A minibinder against a DUF2283 domain protein from Micrarchaeota

A glutamate sits on one strand of this target, in a stretch of sheet that mixes acidic side chains with tyrosines and small polar residues. The target is a DUF2283 domain-containing protein from unclassified Candidatus Micrarchaeota, and the binder is a helical miniprotein of 86 residues.

Target sequence: MNRMQYDEDSDSLYVTISAKPAYLTAEISPRIGVDVTAEGRPVGVEILEASKVVSDLLQRKVERSEVKRLLCRINEDDAIYLNFTLGSEHAALALPKAYKSPIL

Starting binder: SREEALERLAEILERMHEIRASDDPDEEEWRDALDEMQEILNENFPDHEDLIEKFEKAAKFAKKPGGILFAIRKIIRKLEEKVEKQ

Predicted complex (target, then binder):
Amino acid sequence: MNRMQYDEDSDSLYVTISAKPAYLTAEISPRIGVDVTAEGRPVGVEILEASKVVSDLLQRKVERSEVKRLLCRINEDDAIYLNFTLGSEHAALALPKAYKSPIL
Amino acid sequence: SREEALERLAEILERMHEIRASDDPDEEEWRDALDEMQEILNENFPDHEDLIEKFEKAAKFAKKPGGILFAIRKIIRKLEEKVEKQ
């Protein structure tokens, strides 16, 4: 499933959660933005400096050439889990199922 | 002026958000917007080659509506900070 796009030159990673249009992007950390619908539901995730983010998740240095082999599965339960696999290594990011915007 | 260039970049970014949010995003309008941002950067910020290079790489990743504008927003914000300190 081609839900993940990685560009080695920019070290940018995009994970598609759904095909619905994005209303805005919520910055959840300096390197992670979440595209959400008008109702606040995640539709995609942009990860900047992805090699550093993955390095933090796996607690070892991960080079860009390794990020090209990264796989991502998404499952929804109590949260939306982005499950990353690199060979035998695993890590996950959890996102809330709804992101509320109380004001415009 | 650099202030006018930043205002124009922000306007284009807002338009790109609108294109991406539409039911049938127009890929030509998307590419035209990226090209216009590139021209504005080259004409007004040639001394910021590091940020222009980051934009070029982000624009390649964001070729289609549905691409990420987060990286572009951060580049514009960095330019705004540099202009305000001058």

All structures here are predicted, and the verdicts on binding are computed from them rather than measured. Each mutant carries one or more swaps in the binder and is compared with the template, the best design so far. The starting binder, which the prediction cannot place reliably on the target, is the first template.

The first mutant makes F70Y and R73N in helix 4, where neither residue has a dependable contact yet. Scoring the pair suggests poorer binding to the target. The mutant also lacks a reliable pose, so no contact explains the decline.

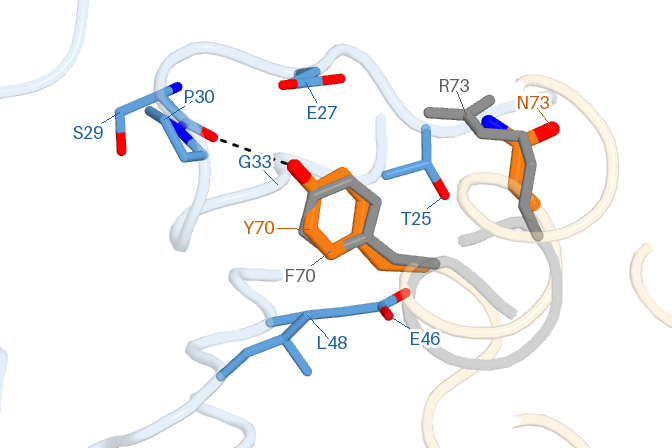
F70Y and R73N near target T25, E27 and E46, with old side chains gray, new ones orange and target residues blue. Only one of the repeated predictions is pictured each time, with dashes for its possible hydrogen bonds; a bond that most other predictions lack is treated as absent in the text.

R20V and A21K in helix 1 come with K74L in helix 4, again at positions without established partners. With these introduced, the predicted affinity falls. The placement stays uncertain, and the loss cannot be assigned to any one swap.

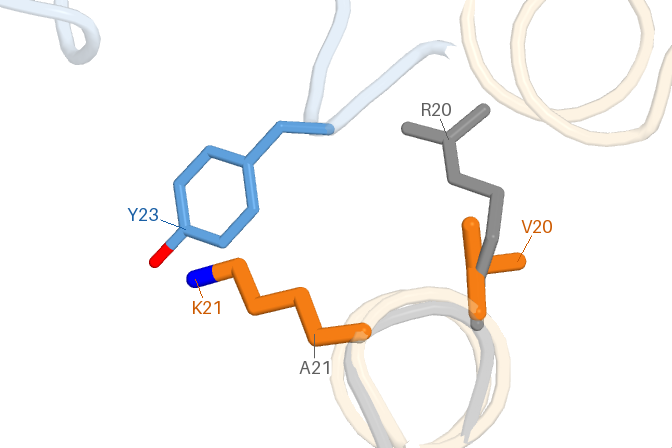
R20V and A21K near target Y23, with the old binder laid onto the new pose.

S22M changes a loop serine and F70Q replaces the helix 4 phenylalanine, neither of which has a known partner. When the two are modeled, the complex is destabilized. There is still no trustworthy interface from which to read a cause.

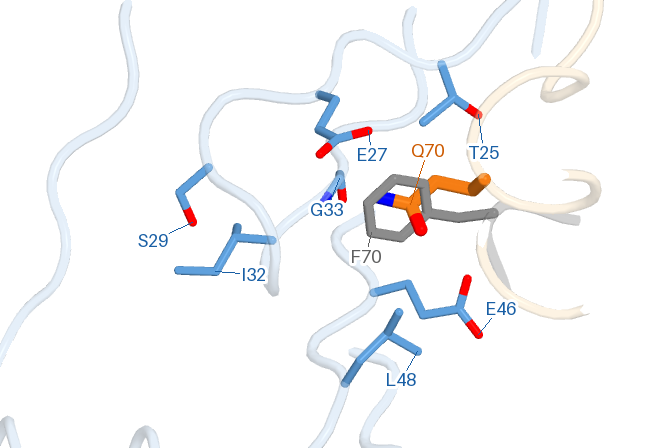
F70Q with target T25, E27, I32, E46 and L48.

H17Y in helix 1 is paired with K64M in helix 3, both residues so far without defined contacts. Against the template, the pair is predicted to make a better binder. A credible pose appears, in which Y17 lies against target L24 and T25 and hydrogen bonds to T25, while M64 finds no lasting partner. The tyrosine may help settle the pose, although the two swaps are not separated. This mutant becomes the template.

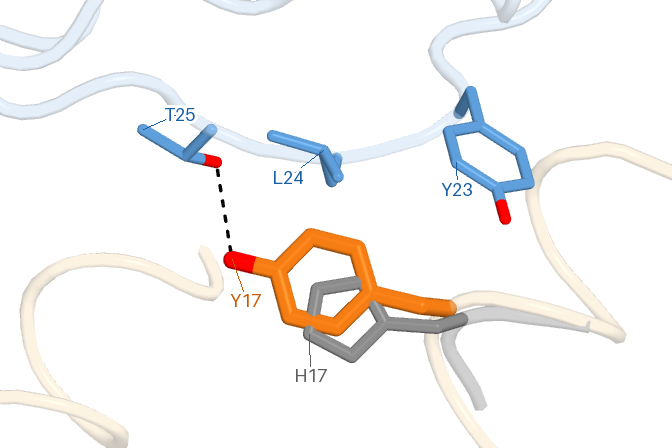
H17Y beside target Y23, L24 and T25.

Y17F removes the hydroxyl from that tyrosine, and K74I replaces a lysine that forms a salt bridge with target E27 and a hydrogen bond to the backbone of target P30. This variant is predicted to engage the target less strongly than the template does. The pose becomes unreliable again. Neither new side chain can hydrogen bond, and the interface may be too fragile at this stage to lose both polar groups.

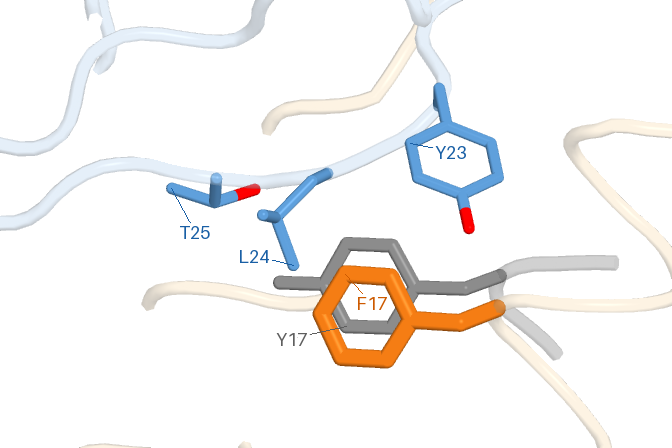
Y17F beside target Y23, L24 and T25.

S22E in a loop and R31D in helix 2 change residues that make no consistent contact, while I68A shortens a residue resting on target E46 from the loop before helix 4. Introducing the three greatly increases the predicted affinity. A68 fits against target Y14 and E46, and the backbone of binder A71 gains a hydrogen bond to E46, although binder R20 loses its salt bridge to that glutamate. E22 only grazes target P21, and D31 stays clear. A smaller residue at 68 plausibly lets the loop sit closer, but it is not tested alone. All three swaps are carried forward.

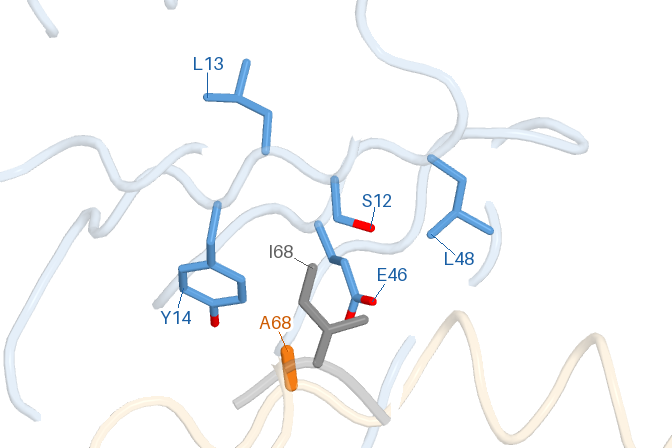
I68A among target S12, Y14, E46 and L48.

Y17D replaces the ring lying on target L24, T25 and L104. It comes with K74L, at the lysine that engages target E27, P30 and L48. Scoring these swaps suggests poorer binding. D17 merely brushes target Y23, and L74 keeps only faint contact with the lysine's partners. Leucine cannot pair with the charge of E27, which is a likely cost, though the ring is lost at the same time.

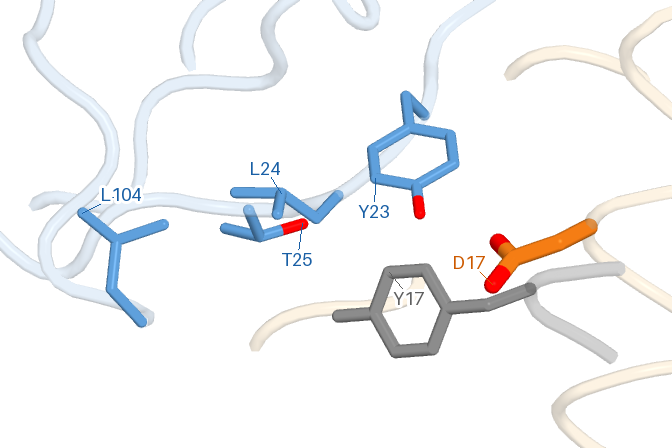
Y17D with target Y23, L24, T25 and L104.

A21Y, E22P and A71L alter an alanine against target Y23, a glutamate at the edge of target P21, and the helix 4 alanine whose backbone binds target E46. With these introduced, the computed affinity falls. Y21 meets target P21, P22 has no steady partner, and L71 keeps the backbone bond while reaching target L48. Binder F70 loses contact with target R31. The leucine may crowd the start of helix 4, but the other swaps could also be responsible.

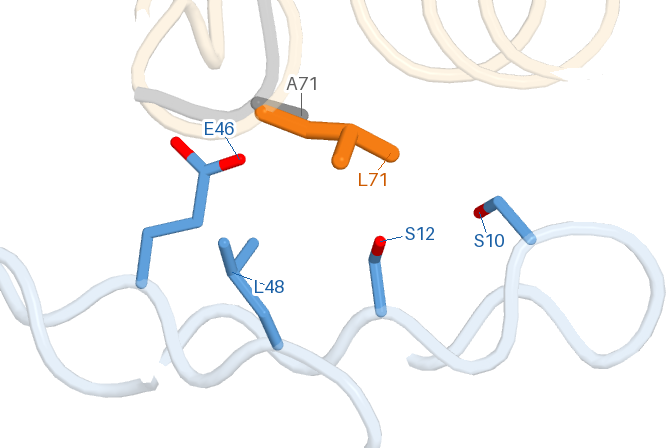
A71L with target S10, S12, E46 and L48.

A71G, on its own, removes the methyl group from that same alanine beside target E46. When it is modeled, the complex is stabilized. G71 keeps the backbone hydrogen bond and adds no new contact, while the contacts from binder Y17 to target L104 and binder K57 to target D9 disappear. The contacts therefore do not explain the gain. One reading, consistent with the leucine mutant, is that the backbone approaches E46 most easily with no side chain in the way. G71 joins the template.

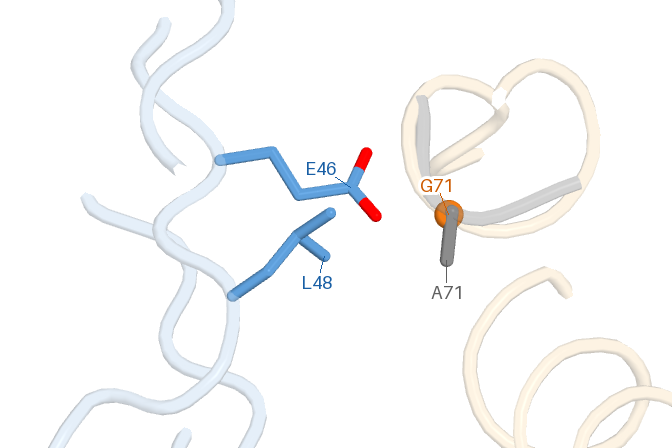
A71G beside target E46 and L48.

P65T in helix 3 and G67K in the following loop change two residues with no regular target contact. Against the template, they are predicted to give a better binder. T65 rests on target Q5, and K67 lies along target Y14 and hydrogen bonds to target T16. Binder M64 now reaches Q5 too, F61 meets target Y6, and K57 regains its salt bridge with target D9. The pair seems to extend the interface across these strands, and both swaps are kept.

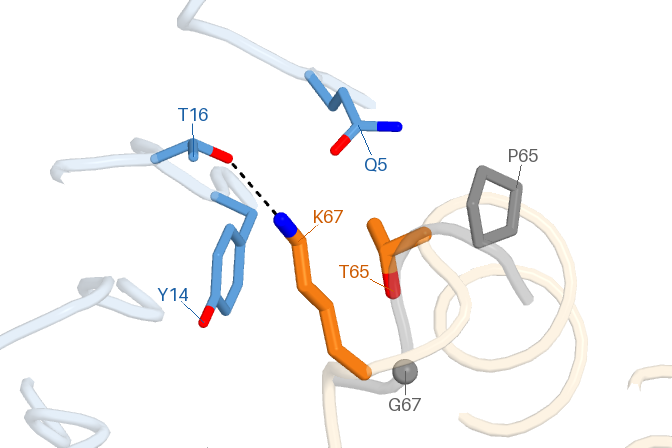
G67K and P65T with target Q5, Y14 and T16.

Y17A removes the ring from target L24 and T25, while A21F enlarges an alanine that just reaches target P21, A22 and Y23. The variant is predicted to engage the target about as strongly as the template does. A17 makes no lasting contact, F21 settles against all of the alanine's neighbors, and binder R73 lets go of target T25. Either one ring compensates for the other or neither matters much here. The template stays.

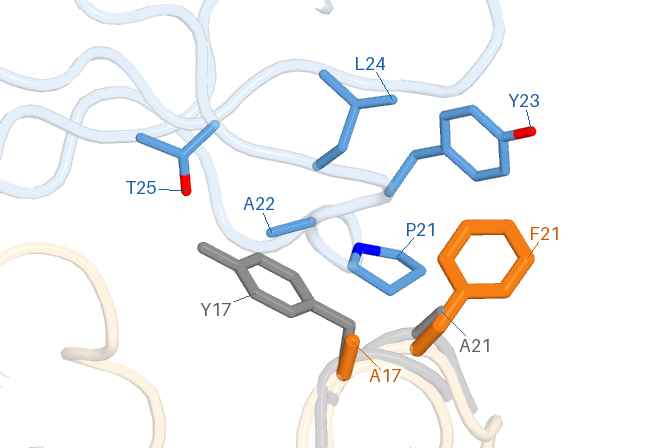
A21F and Y17A along target P21 through T25.

Y17E, R20H and F70D are made together. Besides the tyrosine on target L24 and T25, they replace an arginine paired with target D35 and a phenylalanine nestled among target T25, E27, R31, I32, G33, E46 and L48. Introducing them sharply decreases the predicted affinity. E17 has no stable partner, and H20 touches target A22 without the salt bridge. D70 keeps the backbone bond to E46 but gives up most of the ring's packing and puts a negative charge near E27. That is the likeliest cause, though it is not isolated.

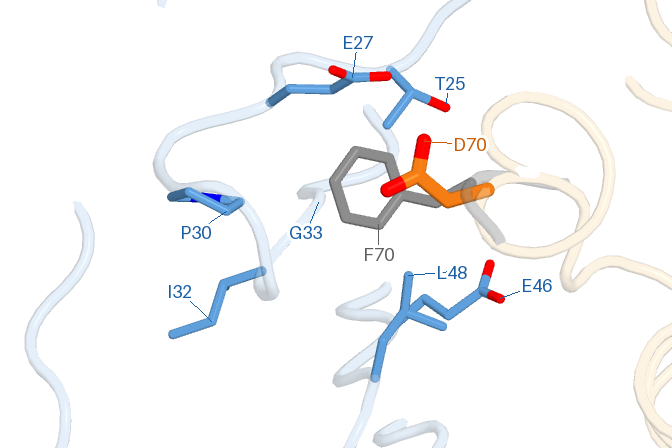
F70D among target T25, E27, I32, E46 and L48.

R20K changes the arginine that touches target A22 and pairs with D35, and M64T shortens the methionine on target Q5. Scoring the two suggests essentially unchanged binding. K20 preserves both of the arginine's contacts, while T64 only skims Q5. The methionine's packing appears to count for little, and neither swap is adopted.

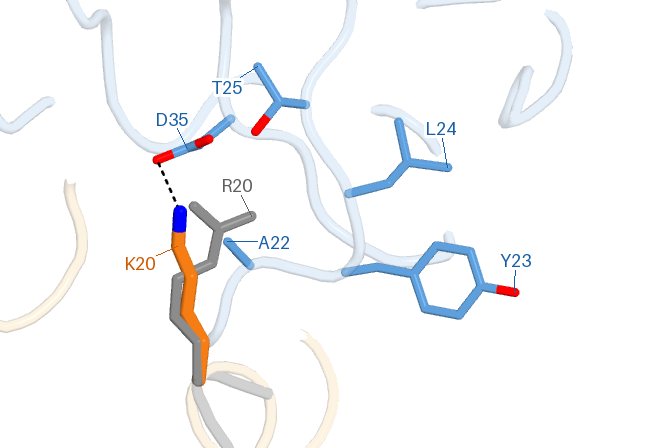
R20K with target A22, Y23 and D35.

R20Y, A68Q and F70Y replace the partner of target D35, the alanine against target Y14 and E46, and the enclosed phenylalanine. With these introduced, the predicted affinity falls steeply. Y20 hydrogen bonds to D35, Q68 to target S12, and Y70 to target E27 and the backbone of S29 and P30. However, position 68 loses its packing, and binder F61 slips off target Y6 and L13. The larger side chains may disturb a close fit by more than their new bonds repay.

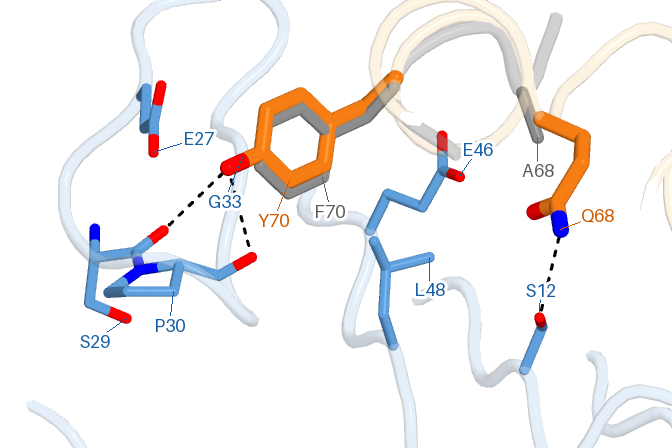
F70Y and A68Q with target S12, E27, S29, P30 and E46.

R20K is next made alone, at the arginine touching target A22 and D35. When it is modeled, the stability of the complex is about the same. The lysine loses A22 but keeps the salt bridge to D35, so either positive side chain seems to serve. The template retains arginine.

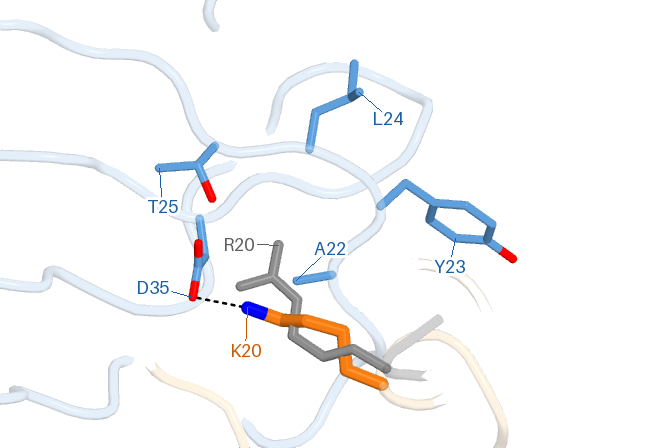
R20K alone, with target A22, T25 and D35.

A21M and A68K lengthen two alanines, one lightly touching target P21 through Y23 and the other against target Y14 and E46. Against the template, they are predicted to leave a much poorer binder. M21 rests on Y23, while K68 hydrogen bonds to target S12 and forms a salt bridge with E46. Yet K68 loses Y14, binder K57 leaves target D9 and S10, and F61 leaves target Y6. As with glutamine, a long side chain at 68 may push helix 3 out of place, despite the favorable charge.

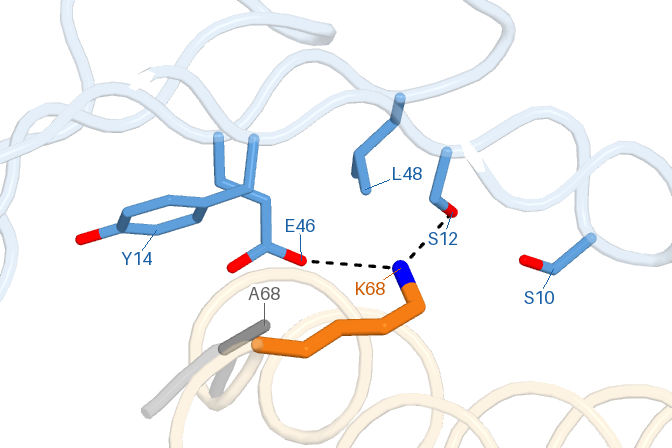
A68K with target S10, S12, Y14 and E46.

R73Y replaces a helix 4 arginine that lies on target T25 and hydrogen bonds to its backbone. The variant is expected to engage the target about as strongly as the template does. Y73 only brushes target E27, and binder Y17 also loses its hold on target L24 and T25. This edge of the interface apparently contributes little, and the swap is not kept.

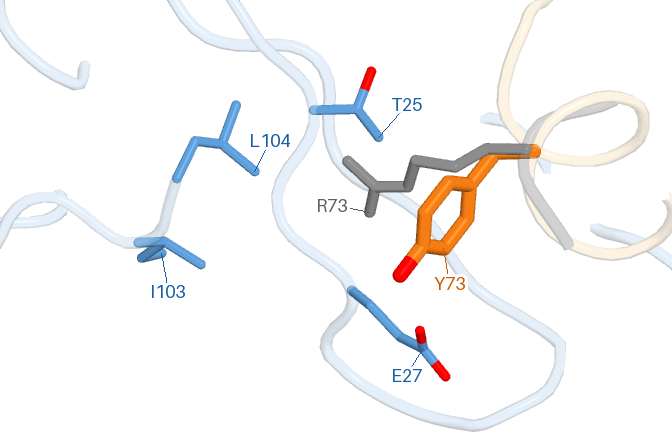
R73Y with target T25, E27, I103 and L104.

Y17D is made alone, removing the ring and its hydrogen bond from the patch at target L24 and T25. Introducing it leaves the predicted affinity about unchanged. D17 grazes target Y23, while elsewhere binder F61 reaches target E46 and the M64 backbone bonds to target Q5. The tyrosine is dispensable in this template, which points to K74L as the costlier half of the earlier pair, although that was a different background. The template keeps Y17.

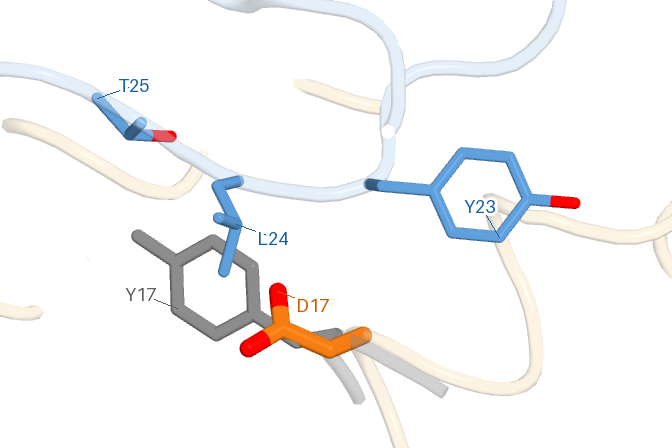
Y17D alone, with target Y23, L24 and T25.

F61K replaces a helix 3 phenylalanine spread across target Q5, Y6, D7, S12, L13 and Y14, and R77W replaces a helix 4 arginine paired with target E27. Scoring the pair suggests far poorer binding. K61 reaches S12 and forms a salt bridge with target E46 but abandons most of the ring's footprint, and W77 hardly meets E27. Both the lost packing and the lost charge pair are plausible causes.

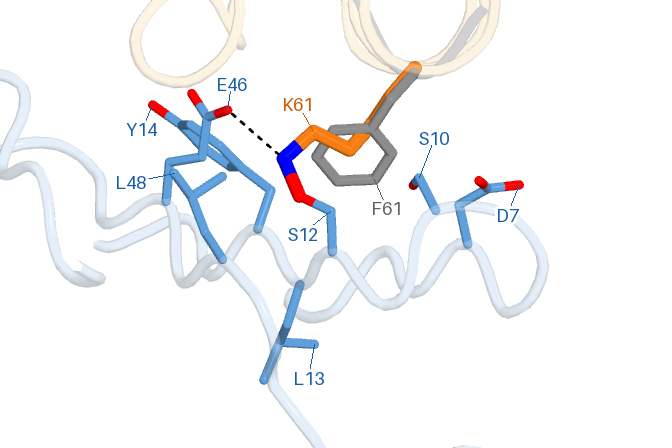
F61K with target D7, S12, L13, Y14 and E46.

The best design overall carries H17Y, S22E, R31D, K64M, P65T, G67K, I68A and A71G. It has a confident modeled interface and is predicted to bind far better than the start.

Final binder: SREEALERLAEILERMYEIRAEDDPDEEEWDDALDEMQEILNENFPDHEDLIEKFEKAAKFAKMTGKALFGIRKIIRKLEEKVEKQ

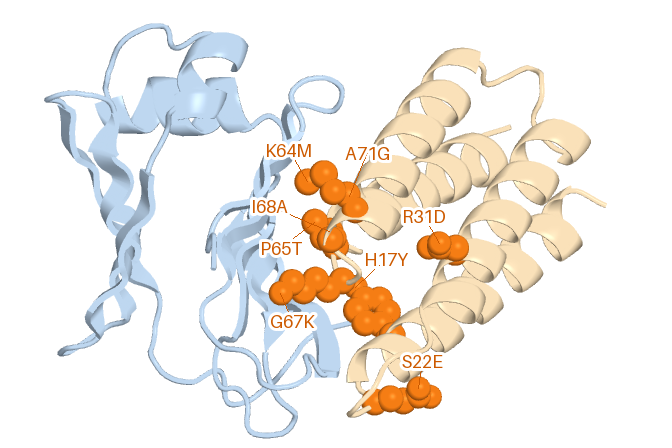
The final complex, with the target pale blue, the binder pale orange and side chains that differ from the start as orange spheres.

The predictions favor a binder that presents its backbone to target E46. Binder L69, F70 and G71 all hydrogen bond to it this way, probably through amides exposed at the start of helix 4. Small neighbors suit this arrangement, with alanine at 68 and glycine at 71. Mutants that instead reach E46 with a lysine at 61 or 68 fare much worse.

The models also favor phenylalanine on either side, with binder F61 across the strands bearing target Y6 and Y14, and F70 by target I32, G33 and L48. Positive residues face the surrounding acids, with binder K74 and R77 at target E27 and arginine or lysine at 20 for target D35. Binder T65 and K67 are favored as a pair near target Q5, Y14 and T16. Positions 17 and 73 tolerate change in the final design, and the salt bridge from binder K57 to target D9 comes and goes without tracking the outcome.

The predictions argue against bulk at 68 or 71, polar replacements for either phenylalanine, a negative charge near target E27, and hydrophobic residues in place of its partners at 74 and 77. Most of these warnings come from mutants with several swaps, so they are less certain than the preference for glycine over alanine at 71, which is tested alone.